The target is [ribosomal protein bS18]-alanine N-acetyltransferase from Gammaproteobacteria.

Target sequence: MRESDLDDVMAIEQRAYPFPWTRGIFRDCLKAQYPSWVMTEHGCVIGYGIISLAAGEAHVLNICTAPERQGRGHGRRLLRALVGMARDQHAERIFLEVRPSNPPAIALYHSEGFNEIGRRPRYYPARDGREDALVMAMELVSDDITRMPPL

Starting binder: MARRRRRRRRRRRRLRRRLKVELRAIYDELLLKKINGEISEEEAIEELKERYEAAGERFVEELGMDEEEAKRYVEAAFEQYIMRLRFPPQP

All structures and binding outcomes here are computed predictions, untested by experiment.

Problem: What does Asp28Glu + Tyr81His + Gln90Phe do to the starting binder?

Solution: It is expected to reduce affinity greatly. The original residues pair with target Arg120, rest against His59, and hydrogen-bond to the Phe19 and Leu61 backbones, respectively. The mutant cannot be placed reliably on the target, so its contacts and the mutation responsible remain unknown.

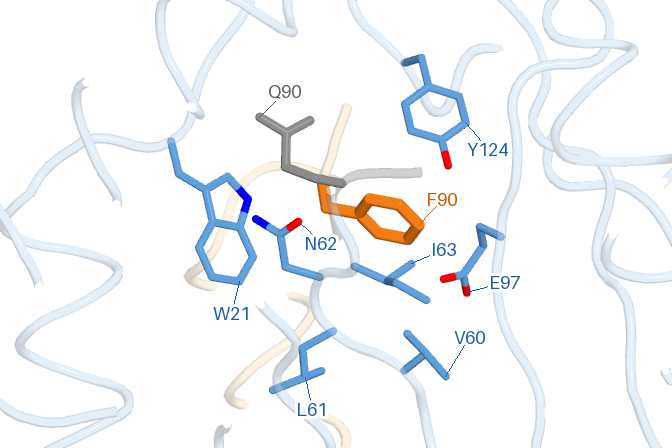
Gln90Phe near target Trp21, Leu61 and Asn62, with the old side chain gray, the new one orange and target residues blue. Throughout, dashed lines are the polar contacts of just the one model drawn; the text goes by what most predictions agree on, which may be fewer bonds.

Problem: How does Pro89Thr, in the binder's tail loop, compare with the start?

Solution: This design is expected to enhance affinity greatly and becomes the incumbent. Proline lies against target Leu61 and Tyr123. Threonine keeps the Leu61 contact and adds hydrogen bonds to Glu97 and Tyr124, while its backbone bonds to Tyr123. A small hydroxyl-bearing residue probably satisfies polar groups that proline cannot.

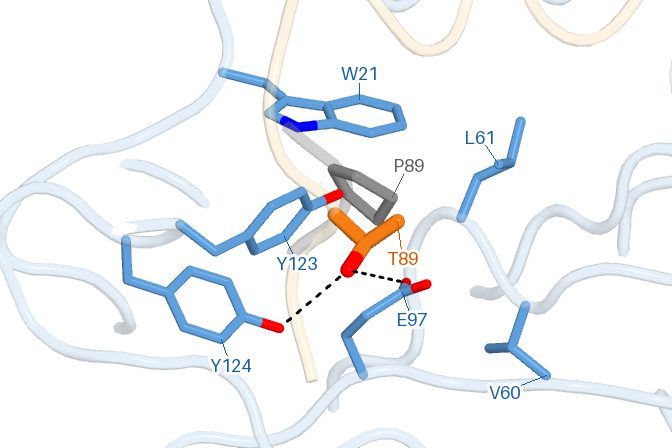
Pro89Thr with target Leu61, Glu97, Tyr123 and Tyr124.

Problem: What follows from Tyr27Asp + Gln80Tyr + Gln90His?

Solution: A large reduction in affinity is expected. Binder Asp27 replaces aromatic packing on target Arg120 with a salt bridge, and His90 preserves glutamine's hydrogen bonds. Tyr80 gives up bonds to target Ala54 and His59 to lean on His59 and Leu61, while binder Arg84 loses His59. That rearrangement may be costly, but no mutation is isolated.

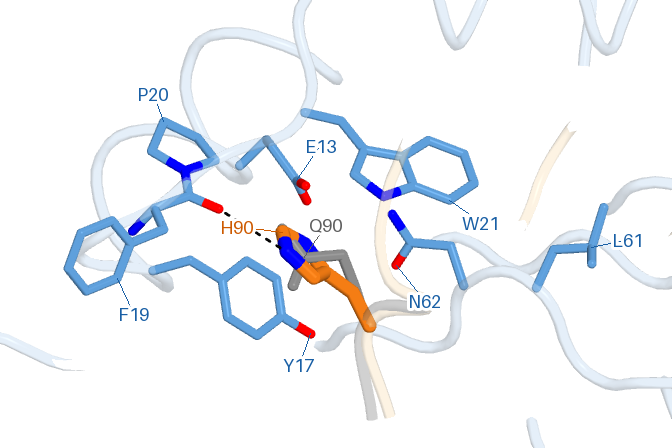
Gln90His among target Glu13, Tyr17, Trp21 and Asn62.

Problem: What happens with Ala76Glu + Met83Glu + Arg84Trp in the binder's third helix?

Solution: The design is expected to reduce affinity sharply, and no dependable bound structure emerges. In the incumbent, binder Ala76 grazes target Ala54 and Ala55, Met83 contacts target Asp28 and Tyr34, and Arg84 engages His59 and Glu97. Adding acids and removing a positive charge plausibly suits this acidic surface poorly.

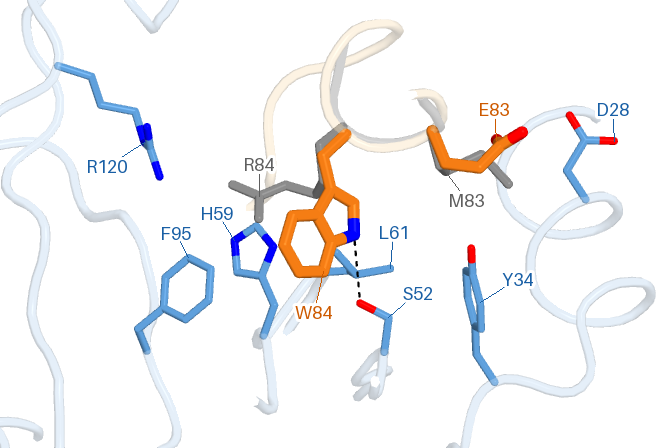
Arg84Trp and Met83Glu near target Asp28, Tyr34 and His59.

Problem: How does Tyr81Leu, in the same helix, fare?

Solution: It is expected to reduce affinity. Tyrosine only brushes target Glu57 and His59, and leucine makes no lasting contact. Binder Lys20 and Gln80 also lose hydrogen bonds to the target backbone, so the ring may help position its neighbours.

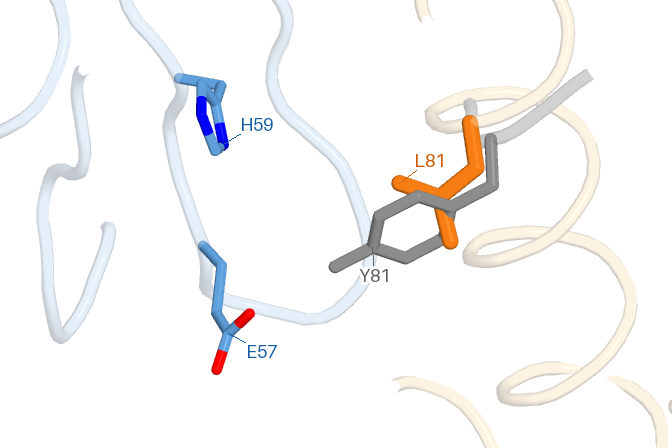
Tyr81Leu beside target Glu57 and His59.

Problem: What is the effect of Leu32Gln in the binder's first helix?

Solution: Predicted affinity is essentially unchanged, and the incumbent stays. Glutamine rests on target Pro121 as leucine does and adds a hydrogen bond to its backbone. That bond may merely repay the cost of drawing an amide out of water.

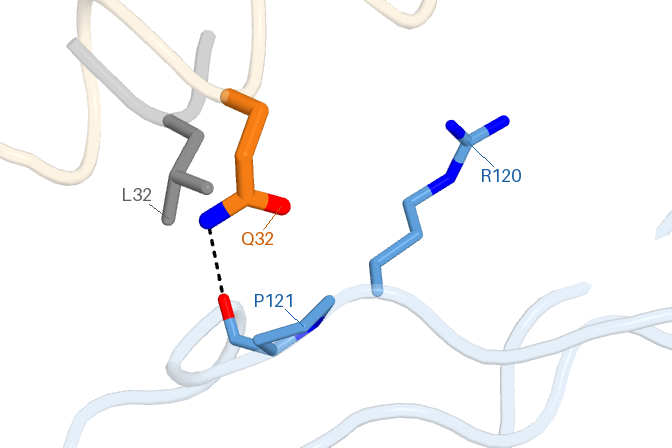
Leu32Gln beside target Arg120 and Pro121.

Problem: Where does Arg24Gly + Leu32Asp + Tyr73Phe lead?

Solution: Affinity is expected to be reduced. Binder Gly24 forfeits arginine's salt bridge to target Glu57 and its packing on Phe95, and Asp32 loses Pro121. Phe73 keeps tyrosine's contact with Ala55. The lost contacts could explain the result, as could glycine's tendency to loosen helices.

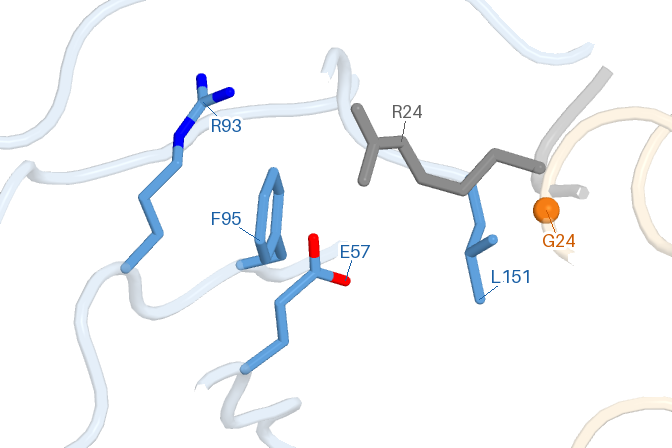
Arg24Gly near target Glu57, Arg93 and Phe95.

Problem: How does Asp28Glu + Leu32Asn + Phe87Tyr measure up?

Solution: This combination is expected to reduce affinity. Binder Glu28 retains the salt bridge to target Arg120, but Asn32 lets go of Pro121, and Tyr87 keeps Ile25 while losing Trp21. Asparagine, like aspartate, may lack the shape to cover Pro121, although neither is tried alone.

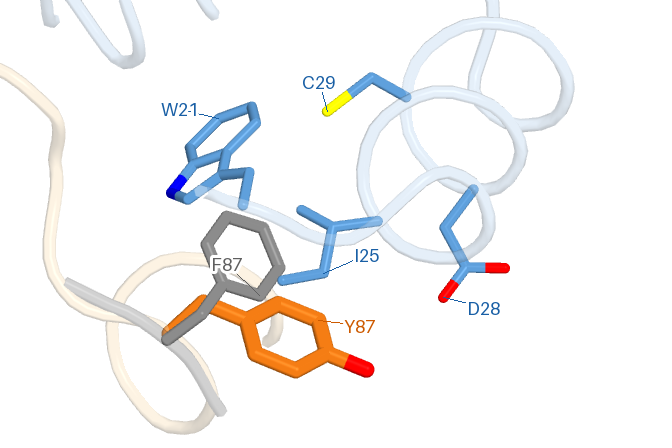
Phe87Tyr near target Trp21 and Ile25.

Problem: What does reversing a first-helix charge with Arg16Glu do?

Solution: Affinity is expected to hold about level. Neither residue has a persistent target partner in these models, which probably explains the indifference to charge.

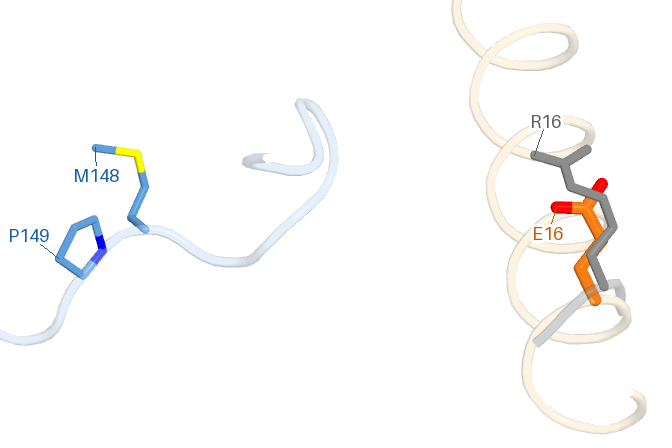
Arg16Glu near target Met148 and Pro149.

Problem: What comes of Asn36Trp + Arg84Leu + Thr89Arg?

Solution: It is expected to reduce affinity substantially. Binder Trp36 stacks against target Pro121 and Arg122, hydrogen-bonding to the latter as asparagine does. Leu84 still touches His59 but loses arginine's hydrogen bond there and its salt bridge to Glu97. Arg89 takes over that bridge, yet loses Tyr124 and sits near the like-charged Arg120. The changes at 84 and 89 are both plausible causes.

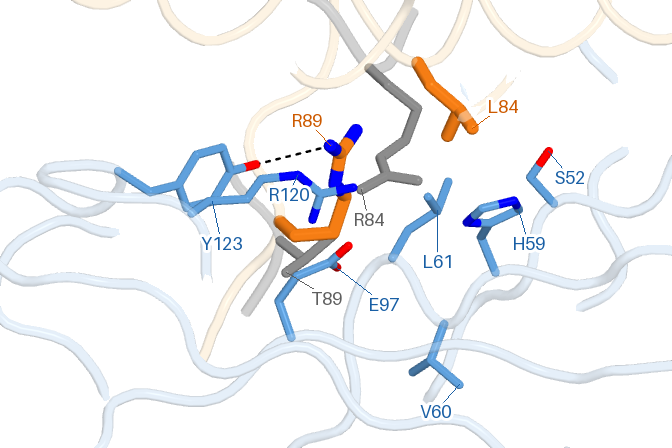
Thr89Arg and Arg84Leu with target His59, Glu97, Arg120 and Tyr123.

Problem: How does Arg6Phe, near the binder's N-terminus, perform?

Solution: No appreciable change in affinity is expected. Arginine has no regular partner, whereas phenylalanine reaches target Met148. This peripheral hydrophobic contact apparently adds little.

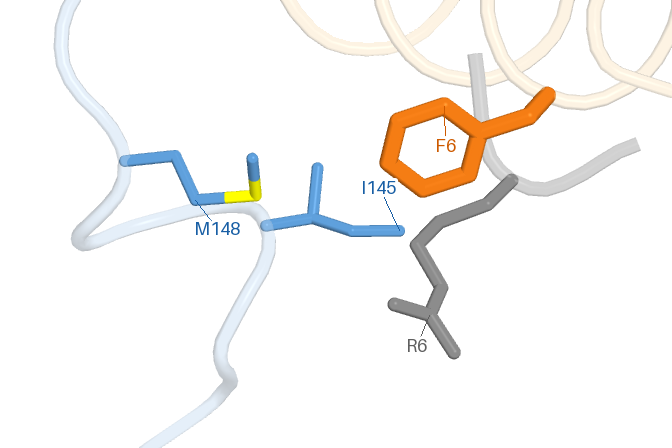
Arg6Phe near target Ile145 and Met148.

Problem: What does Thr89Ile do in the binder's tail?

Solution: It is expected to reduce affinity greatly. Isoleucine, branched like threonine, keeps the packing on target Leu61 and the backbone bond to Tyr123, but loses the hydrogen bonds to Glu97 and Tyr124. This points to the hydroxyl as threonine's main advantage, over proline as well.

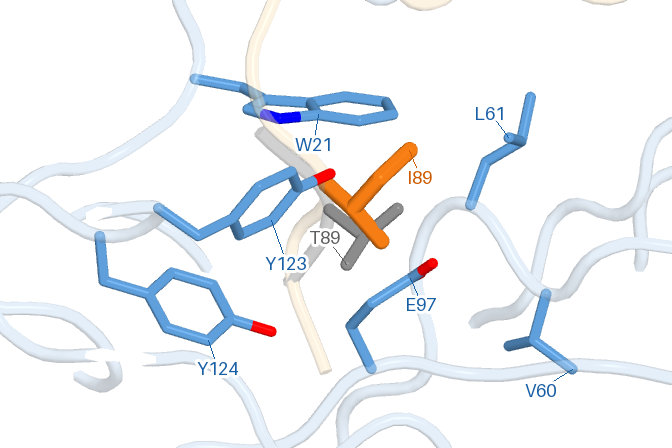
Thr89Ile with target Leu61, Glu97, Tyr123 and Tyr124.

Problem: What is the result of Lys20Arg + Leu32Gln + Pro91Ala?

Solution: The design is expected to enhance affinity and becomes the incumbent. Binder Arg20 keeps lysine's salt bridge to target Glu92, drops its hydrogen bond to Ala55, and lies along Ala55, Gly56 and Glu57. Gln32 again bonds to the Pro121 backbone. Ala91 exchanges proline's contacts with Tyr17, Val98 and Tyr124 for light touches around Val60, Ile63 and Val98. Because Leu32Gln alone is neutral, the gain probably involves position 20 or 91.

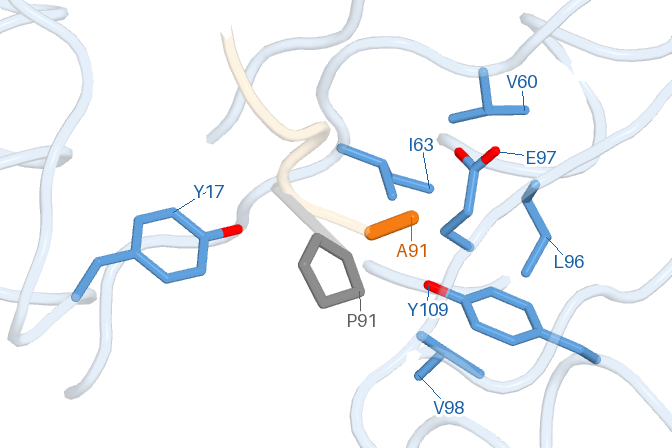
Pro91Ala among target Tyr17, Val60, Ile63 and Val98.

Problem: How does Ala77Leu + Gln80Arg + Phe87His compare with this incumbent?

Solution: Affinity is expected to remain similar. Binder Leu77 presses more fully on target Ala55. Arg80 trades a hydrogen bond to the Leu53 backbone for packing on Tyr34, and His87 keeps Ile25 but loses Trp21. Gains and losses may cancel, or each may be minor.

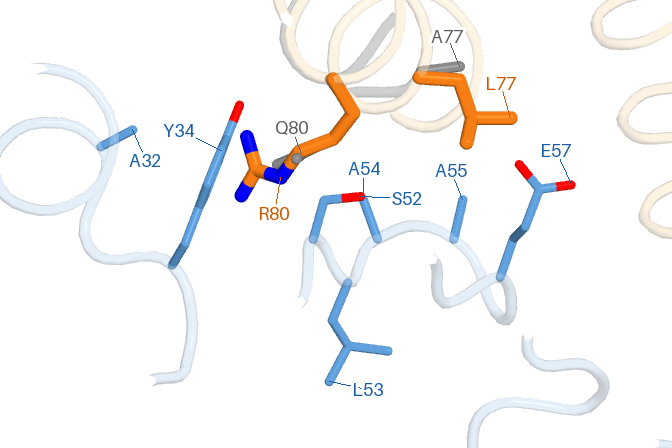
Gln80Arg and Ala77Leu near target Tyr34, Ser52, Ala54 and Ala55.

Problem: What happens when the binder carries Asp28Ala?

Solution: Predicted affinity hardly moves. Alanine gives up the salt bridge and only skims target Arg120. The pairing appears dispensable, perhaps because water competes for both charges.

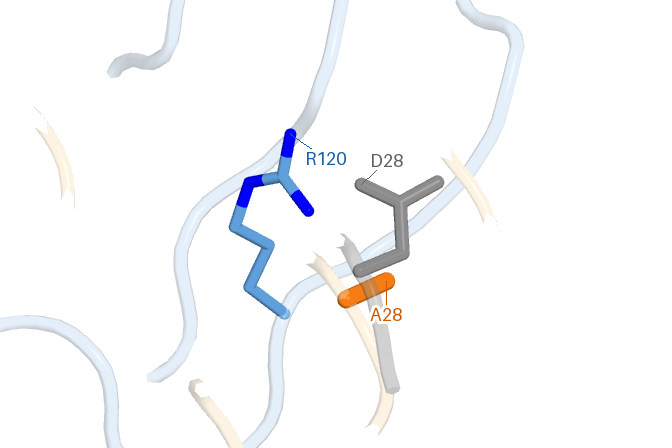
Asp28Ala beside target Arg120.

Problem: What does Glu79Gln do in the binder's third helix?

Solution: It is expected to leave affinity much the same. Acid and amide alike merely graze target Tyr34, so the charge seems unimportant.

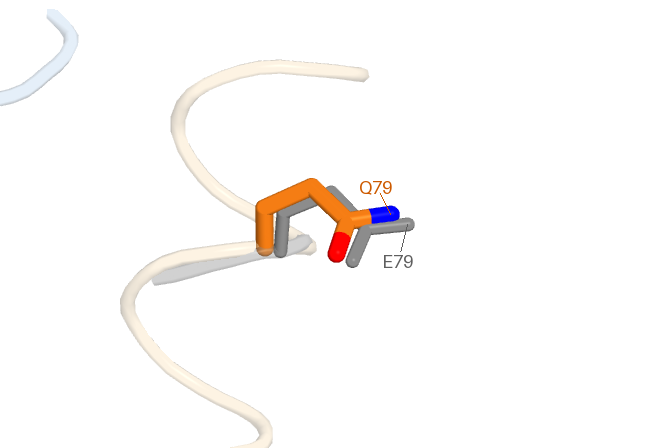
Glu79Gln, with no target residue close enough to be drawn.

Problem: How does Arg72Tyr, in that same helix, turn out?

Solution: Little change in affinity is expected. Arginine makes no sustained contact, and tyrosine's glancing touch on target Ala55 is probably too light to matter.

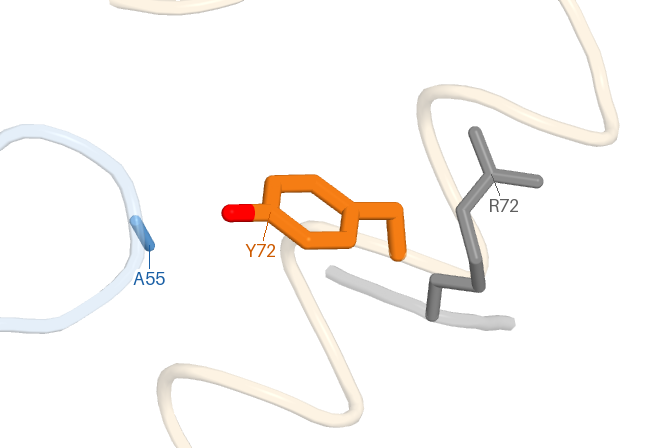
Arg72Tyr near target Ala55.

The best design overall carries Lys20Arg + Leu32Gln + Pro89Thr + Pro91Ala. Its interface is confidently modelled, and it is expected to enhance affinity greatly over the start.

Final binder: MARRRRRRRRRRRRLRRRLRVELRAIYDELLQKKINGEISEEEAIEELKERYEAAGERFVEELGMDEEEAKRYVEAAFEQYIMRLRFPTQA

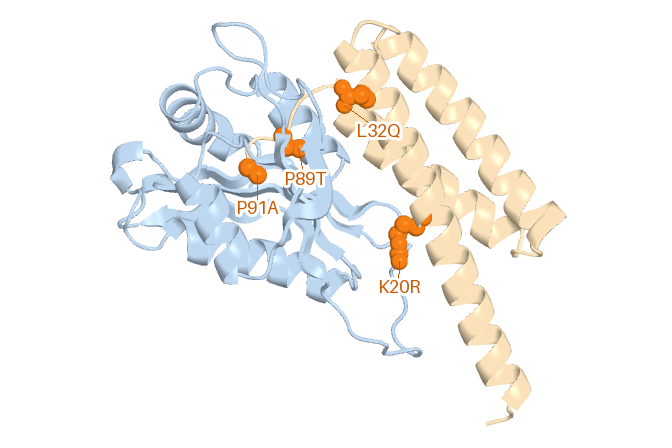
The final complex, with the target pale blue, the binder pale orange and side chains that differ from the start as orange spheres.

Above all, the predictions favor threonine at binder position 89, where it packs on target Leu61 and hydrogen-bonds to Glu97 and Tyr124. Nonpolar proline and isoleucine fare much worse. Beside it, binder Gln90 bonds to target Glu13 and nearby backbone, and the best design ends in a small Ala91.

Along the helices, the models favor keeping binder Arg20 and Arg24 opposite target Glu92 and Glu57, Arg84 against His59, and leucine or glutamine at 32 over Pro121. The evidence for the arginines comes only from combined mutations. Binder Tyr81 is preferred to leucine despite its faint contacts.

The predictions discourage combinations that remove Arg24 or Arg84, or put aspartate or asparagine at 32. Binder positions 6, 16, 28, 72 and 79 tolerate the single mutations tried, with no expected gain in affinity.